Target, a Tox-REase-7 domain-containing protein from Corynebacterium auriscanis (possibly a single domain of it): MASGQGYVDHAAHWVDVLGLASHVKNKQLQRQIDALTPQQKGALGESIAKDTFAGQFDEANPRSSYAAISGKTRITDITLNNQSIVETKFVKKQGLTSQLKDGIAQAKAEKAAYHLVTAPETKLSGPLQTAIAEGQVVHHTMSESAIARTITTL

Starting design, a 91-residue minibinder: QDDYYDFEVEGGKIIVEIQYDDGTTKELELVMNRPNGDNPIKRASAFQEDGKYVIELEYKDGSVEEEELPSNIKTEEDVIKAGQEVIEEFQ

Here is the predicted structure of the unmutated complex.
């Protein structure tokens, strides 16, 4: 959805860049990210995750569904050939949500890994940091160069 | 304060989980004001940055969008109410 507020205020943009949550450190790249549509942001994250795990999943059918212990049917972003789950979160902050808890439990039941791919500056909640430290989640960050390159193909 | 609010949209209800810096959590369930509406939002996350609350929206189609919440939020109840209001704007 295109914004109806298309005016540019250099002072406001400067304040937004200074000290606010971000996907990346590079401020010019962050401005490019901020100009993307919601659909483009989703596609960017998905593309980078697929590149990261290239050769390890069925490119034609990357997603799978599972009946989660929470009682919900969940759909993975990518299910690897070894049954590991990959979840991509192109966000400024990520917590240990019900979706992630379900995915962690599912990967454990399959004796496989749970991979979380985020932007390089994504902040992680305390519970999520703990899950990563305890080995429940394998955390990957996208490189800024990968983000910059992927934006050109959106 | 690095509190993290997760809003999961589920059939006329919103499941809210608050994650605190000390690793504890609090969970509650909201009944939507318009429970019969179709909502394109799958989930949302609210958190504080530089004294302001932001909400990140994840749509069912995989799209992601960000909005600022009102600047005068003071309490957990304020964040929860604001998050529900933003989500319900899409119905």

The site is rich in lysine and centers on a target loop that runs from F90 to T97. Around this loop lie K72, R74 and K89 on strands, P38, Q39 and K101 on helices, and patches at L20–A21 and S125–P127. The binder meets this surface mainly with its β-strands, presenting many acidic side chains along with the aromatic Y4 and F47. All structures and binding effects described here are inferred by computation, and none has been measured. Each variant is compared with the working design, the best sequence up to that point, which is initially the starting design.

The first variant carries D3Q, in a loop at the binder's N-terminus where D3 only grazes target K93. The mutation is computed to be unfavorable. Q3 remains just as peripheral, and the backbone hydrogen bond from neighboring binder D2 to target K93 disappears. Removing a negative charge near a lysine may weaken attraction or let the terminus settle differently.

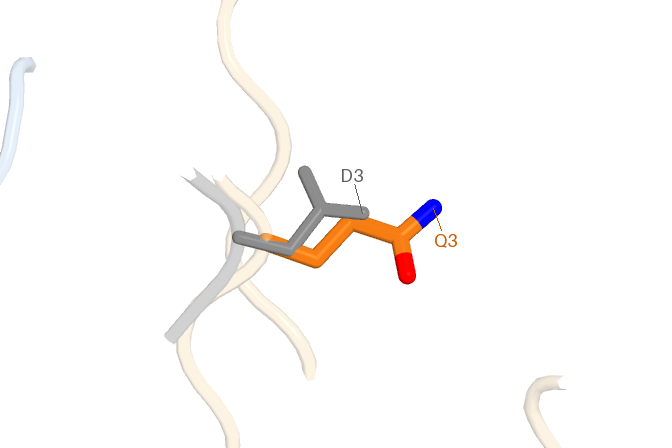
Close-up of D3Q with the old side chain in gray and the new one in orange; target residues, blue in these views, are too distant to be drawn here. Each close-up shows one of several predicted models, with close polar atoms joined by dashes; the text goes by what most predictions agree on, which may be fewer bonds.

D2Y changes the adjacent binder residue, whose backbone hydrogen-bonds to target K93. The result is a large predicted loss. The variant cannot be placed reliably on the target, so no new contacts can be assigned. Tyrosine has the same backbone groups as aspartate, which suggests that the cost comes from the lost charge or the added bulk.

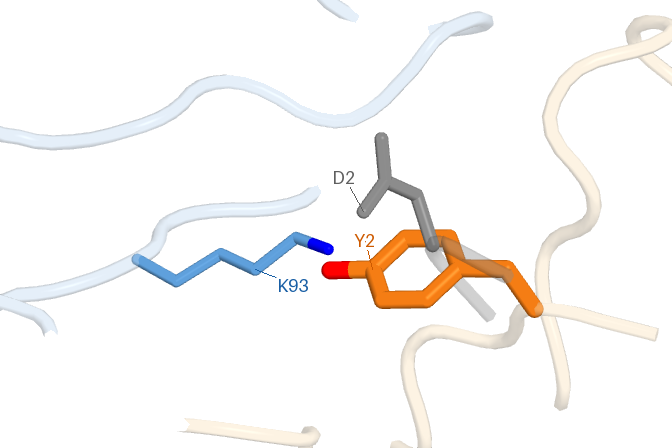
D2Y near target K93, with the variant superimposed on the working design's pose.

On binder strand 4, F47 lies against target K92 and K93, and F47Q replaces its ring with an amide. This is computed to be strongly unfavorable, and the binding mode becomes uncertain. Lysine has a long hydrocarbon stem beneath its charged tip, and phenylalanine probably gives these stems a flat, nonpolar surface that glutamine cannot supply.

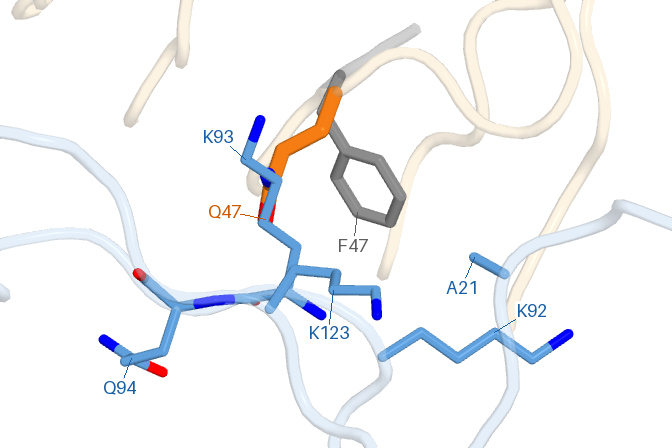
F47Q overlaid on the working design's pose, with target residues including A21, K92 and K93.

E17R reverses the charge of a residue on binder strand 2 that forms a salt bridge with target K101. A large predicted loss follows, with no well-defined complex. The likely explanation is that an attractive pair becomes a repulsive one on a surface that is already strongly positive.

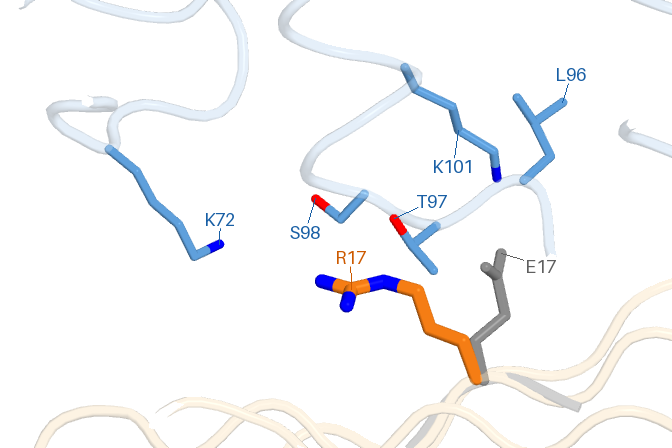
E17R superimposed on the working design's pose, with target K72, L96, T97, S98 and K101.

Further along strand 2, Q19E turns an amide into a carboxylate of nearly the same shape. Binder Q19 rests on target G95, L96 and P127 and hydrogen-bonds to S125 and the L96 backbone. The mutation gives a predicted gain, and the variant becomes the working design. E19 keeps these hydrogen bonds and the contact with P127, though it no longer rests on G95 or L96. Elsewhere, binder R43 comes against target Q99, and binder D2 gives up its backbone bond to K93. A carboxylate may be the stronger acceptor for a backbone NH and a serine hydroxyl, and its charge should suit the basic site.

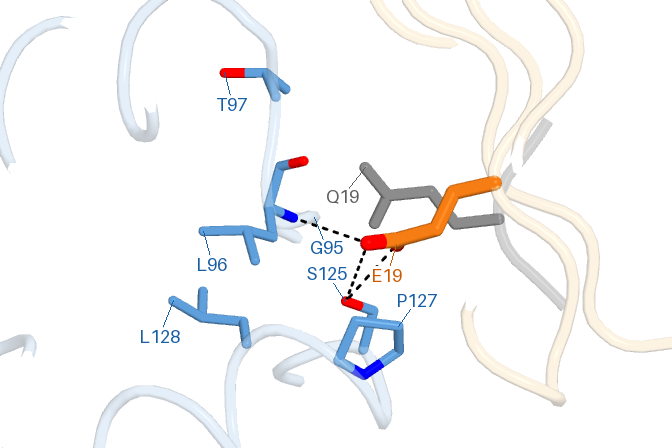
Q19E with target G95, L96, T97, S125, P127 and L128.

D2Y is next tested in the E19 background, where binder D2 makes only marginal contact with target K93. It is computed to be strongly unfavorable here too, and Y2 finds no consistent partner on the target. Since the backbone hydrogen bond is already absent, its removal cannot be the cause. Longer-range attraction between the acidic terminus and the target's lysines is plausible, but the direct contacts do not explain so large an effect.

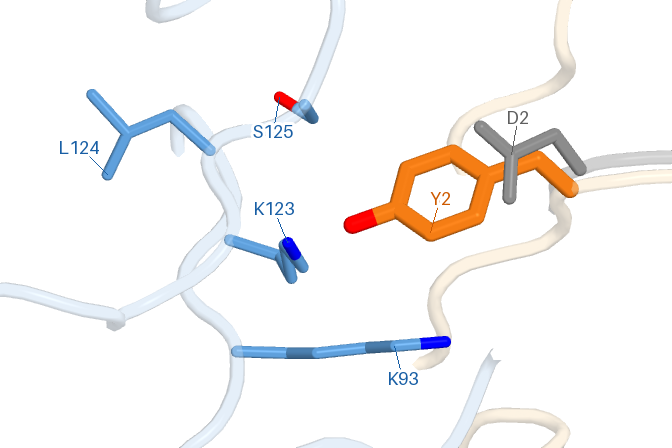
D2Y with target K93, K123, L124 and S125.

E8D shortens a side chain on binder strand 1 by one methylene. In the working design, E8 lies along target K72 and forms a salt bridge with R74. The predicted loss is large, and the model no longer settles on a reliable pose. Because the charge is unchanged, reach probably matters here, although aspartate's lower preference for β-strands could also contribute.

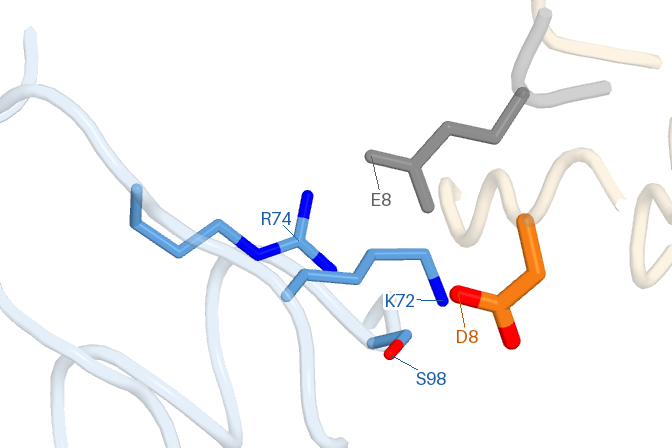
E8D overlaid on the working design's pose, with target K72, R74 and S98.

S45Q lengthens a residue on binder strand 4 that just brushes target K93. This variant shows a large predicted loss and has no dependable placement on the target. Serine contributes little direct contact, so its value may lie in being small. A glutamine could crowd the target's central loop.

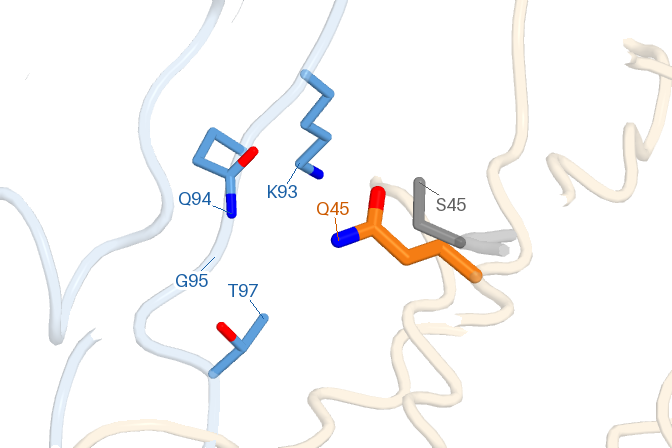
S45Q superimposed on the working design's pose, with target K93, Q94, G95 and T97.

E19I puts a branched, nonpolar side chain in place of the binder glutamate that contacts target P127 and hydrogen-bonds to S125 and the L96 backbone. The computed effect is strongly unfavorable. The binder shifts, leaving I19 against target T97, and the hydrogen bonds from binder Y4 to the G95 backbone and from binder E56 to the K93 backbone are lost. Glutamine and glutamate can both accept hydrogen bonds, whereas the isoleucine side chain cannot, so position 19 appears to be a polar anchor that holds the binder in register.

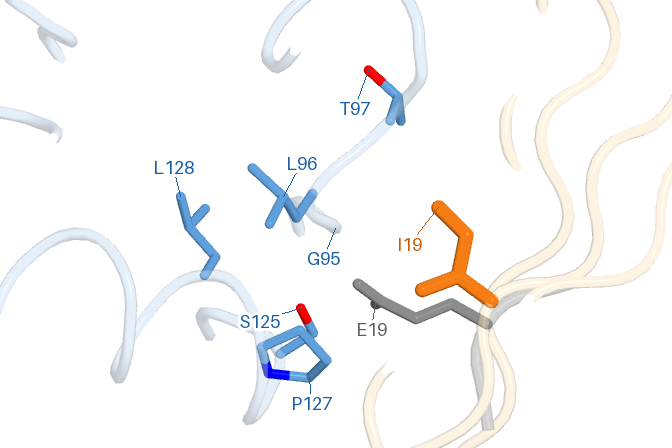
E19I with target residues including L96, T97, S125 and P127.

On binder strand 6, E66 lies against target K92 and forms a salt bridge with it, while also sitting near the like-charged target D34. Reversing its charge with E66R produces a large predicted loss. R66 still lies against K92, but the two are now both positive. Repulsion between them is a likely cause, though this variant alone cannot separate it from the loss of the salt bridge.

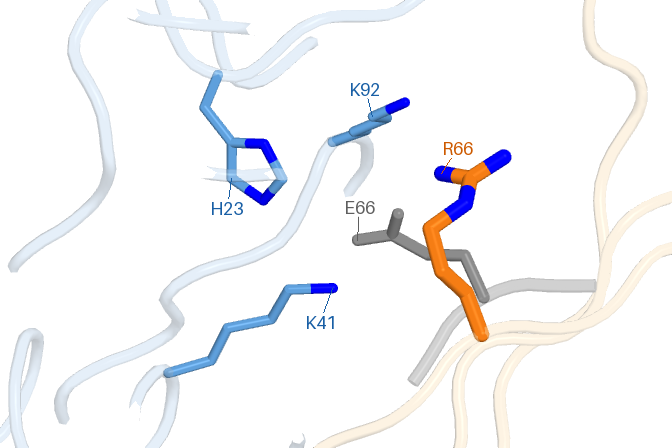
E66R with target H23, K41 and K92.

E8Q keeps the length of binder E8, which contacts target K72 and pairs with R74, but removes its charge. It is computed to be strongly unfavorable. Q8 hydrogen-bonds to target K72, R74 and S98, while binder R43 moves away from R74 and loses its contact with Q99. Neutral hydrogen bonds seem to be a poor substitute for the salt bridge. Taken with E8D, the result suggests that this position needs both the charge and the length of glutamate.

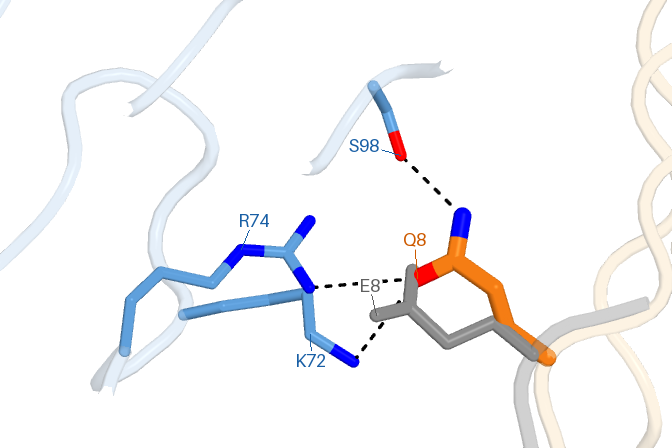
E8Q with target K72, R74 and S98.

V64Y enlarges a residue on binder strand 6 that touches target K41 and makes a main-chain hydrogen bond with P38. The outcome is a predicted gain, and Y64 is carried forward. The tyrosine preserves both interactions, extends across target G42, F90 and V91, and hydrogen-bonds to the backbone of T88 and F90. It appears to fill a groove between the helix and the central loop that valine is too short to occupy, with its hydroxyl reaching main-chain groups at the far end.

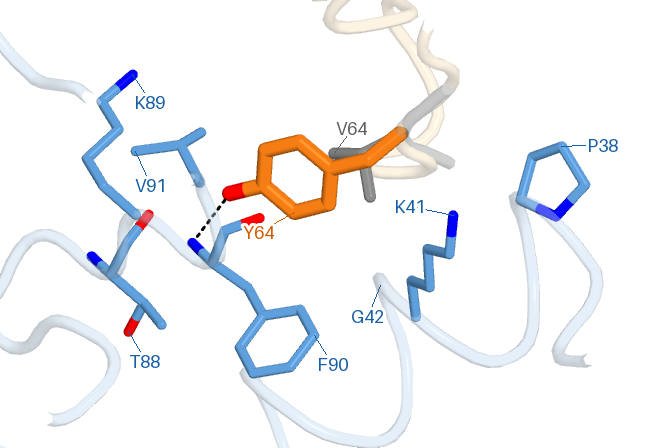
V64Y with target P38, K41, G42 and T88 through V91.

Y64R then exchanges that ring, which spans the groove from target K41 to V91, for a long, positive side chain. Predicted binding is essentially unchanged, and the working design keeps tyrosine. R64 retains the main-chain bond with P38, the hydrogen bond to the T88 backbone and the contact with F90, but it covers less of the groove and approaches the like-charged K89. Binder E8 meanwhile trades its packing against target K72 for a salt bridge, which may offset some cost. What tyrosine and arginine share, a long reach and a hydrogen-bond donor at the tip, probably matters more than aromaticity.

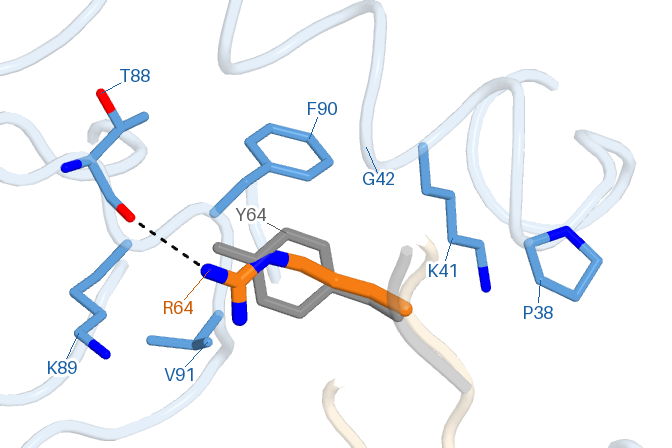
Y64R with target residues including P38, T88, K89 and F90.

Y4W introduces a larger ring on binder strand 1, where Y4 lies over target K93, Q94 and G95 and hydrogen-bonds to the G95 backbone. A large loss is predicted. W4 keeps contact with K93 and Q94 but turns toward target K123, L124 and S125, giving up G95. Along the same strand, binder D6 leaves T97, and binder E8 moves from K72 and R74 to T97 and S98. The indole seems to fit the tyrosine's place poorly, displacing the strand and breaking the E8 salt bridge.

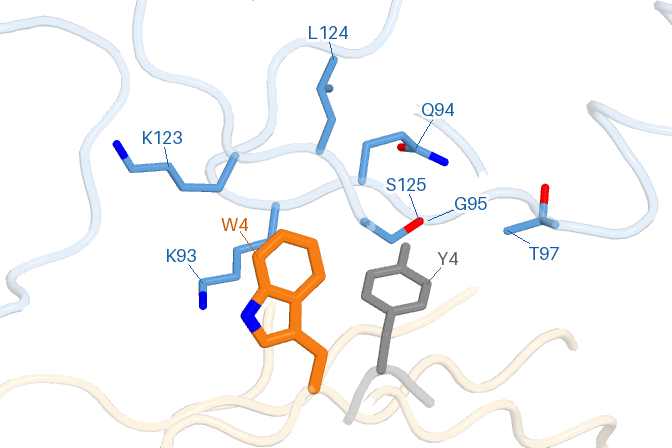
Y4W with target K93, Q94, G95, T97 and K123 through S125.

S63G removes the side chain of a residue on binder strand 6 that sits against target P38 and Q39. The mutation is computed to be favorable and joins the working design. G63 has only slight contact with P38, Q39 and G42, but binder Y59 now rests on P38, and binder D61 meets Q39 and hydrogen-bonds to it. The benefit is probably indirect, with glycine's small size or backbone freedom letting this part of the binder settle against the target helix.

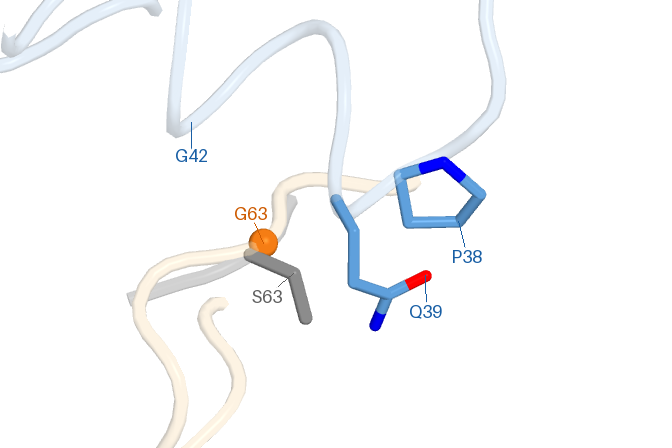
S63G with target P38, Q39 and G42.

D21E lengthens an acidic residue in a binder loop that lies at the fringe of target P127. The computed effect is neutral, so D21 stays. E21 is equally remote from the target, consistent with an edge position where an extra methylene finds nothing to engage.

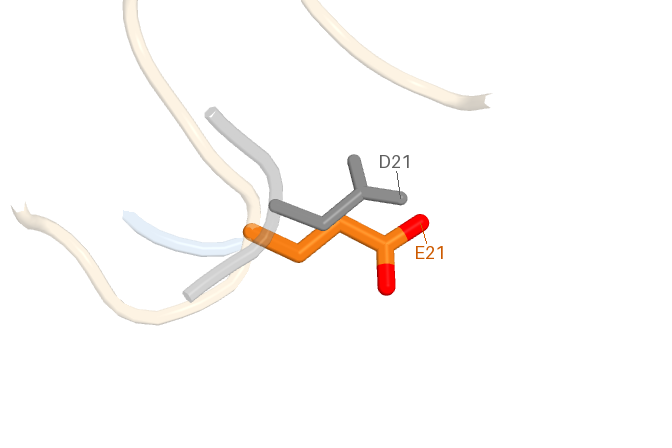
Close-up of D21E, with no target residue near enough to be drawn.

Y4Q replaces the binder ring that covers target K93 through G95 and bonds to the G95 backbone with a slimmer polar group. The result is a predicted loss, though a smaller one than for Y4W. Q4 keeps the hydrogen bond to G95 but loses the packing, and the return of the backbone bond from binder D2 to target K93 does not make up for it. Tyrosine appears to suit this position because it supplies both a well-sized ring and a hydrogen bond.

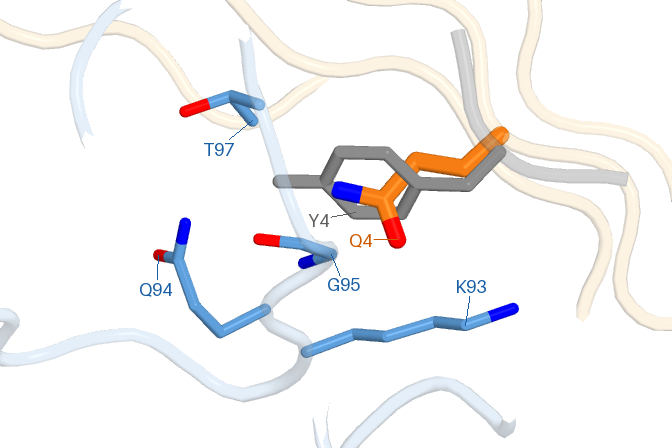
Y4Q with target K93, Q94, G95 and T97.

E66A trims away the binder carboxylate that pairs with target K92 and sits near target D34. It brings no appreciable change in predicted binding, and E66 is retained. A66 only skims target V15 and K92, while binder E19 gains a contact with G95. The salt bridge thus seems to contribute little overall, perhaps because repulsion from D34 offsets it. This implies that the penalty for E66R comes mainly from arginine's positive charge or bulk.

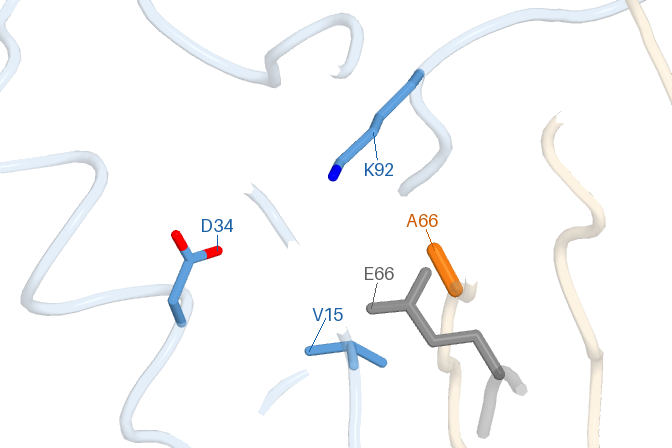
E66A with target V15, D34 and K92.

The best design overall combines Q19E, S63G and V64Y. It shows a large predicted gain over the starting design, and its interface is modelled with confidence.

Final design: QDDYYDFEVEGGKIIVEIEYDDGTTKELELVMNRPNGDNPIKRASAFQEDGKYVIELEYKDGGYEEEELPSNIKTEEDVIKAGQEVIEEFQ

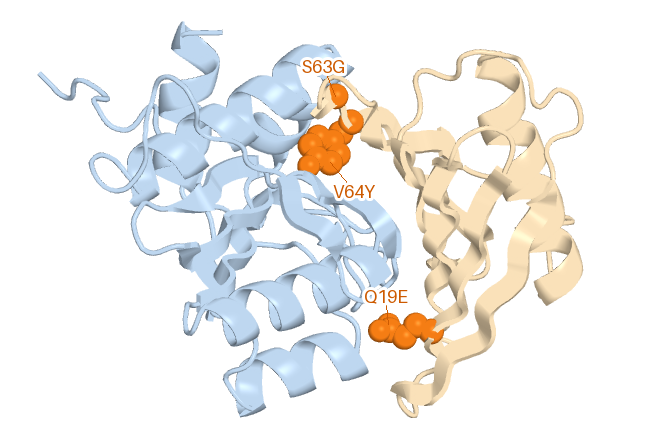
The whole final complex, with the target in pale blue, the binder in pale orange and the side chains that differ from the starting design as orange spheres.

For this target, the predictions favor an acidic binder face that also packs against the central loop and hydrogen-bonds to its exposed backbone. Binder position 8 calls for a full-length glutamate to reach target R74, position 17 for an acid opposite K101, and position 19 for a hydrogen-bond acceptor, preferably glutamate, at L96 and S125. Tyrosine at 4 and phenylalanine at 47 cover the loop around target K93. Position 64 benefits from a long side chain, tyrosine or arginine, that reaches the T88 backbone and F90, and glycine is preferred beside it at 63. Binder E49, E56 and E58 also contact the target in the final model, but their importance is untested. Position 21 tolerates either acid, and position 66 tolerates alanine.

The predictions disfavor positive charge at binder positions 17 and 66, a shorter or neutral side chain at 8, and a nonpolar one at 19. They also argue against tryptophan at 4, removing the ring at 4 or 47, enlarging S45, and replacing the N-terminal aspartates with the uncharged residues tried, even though those aspartates make little direct contact with the target.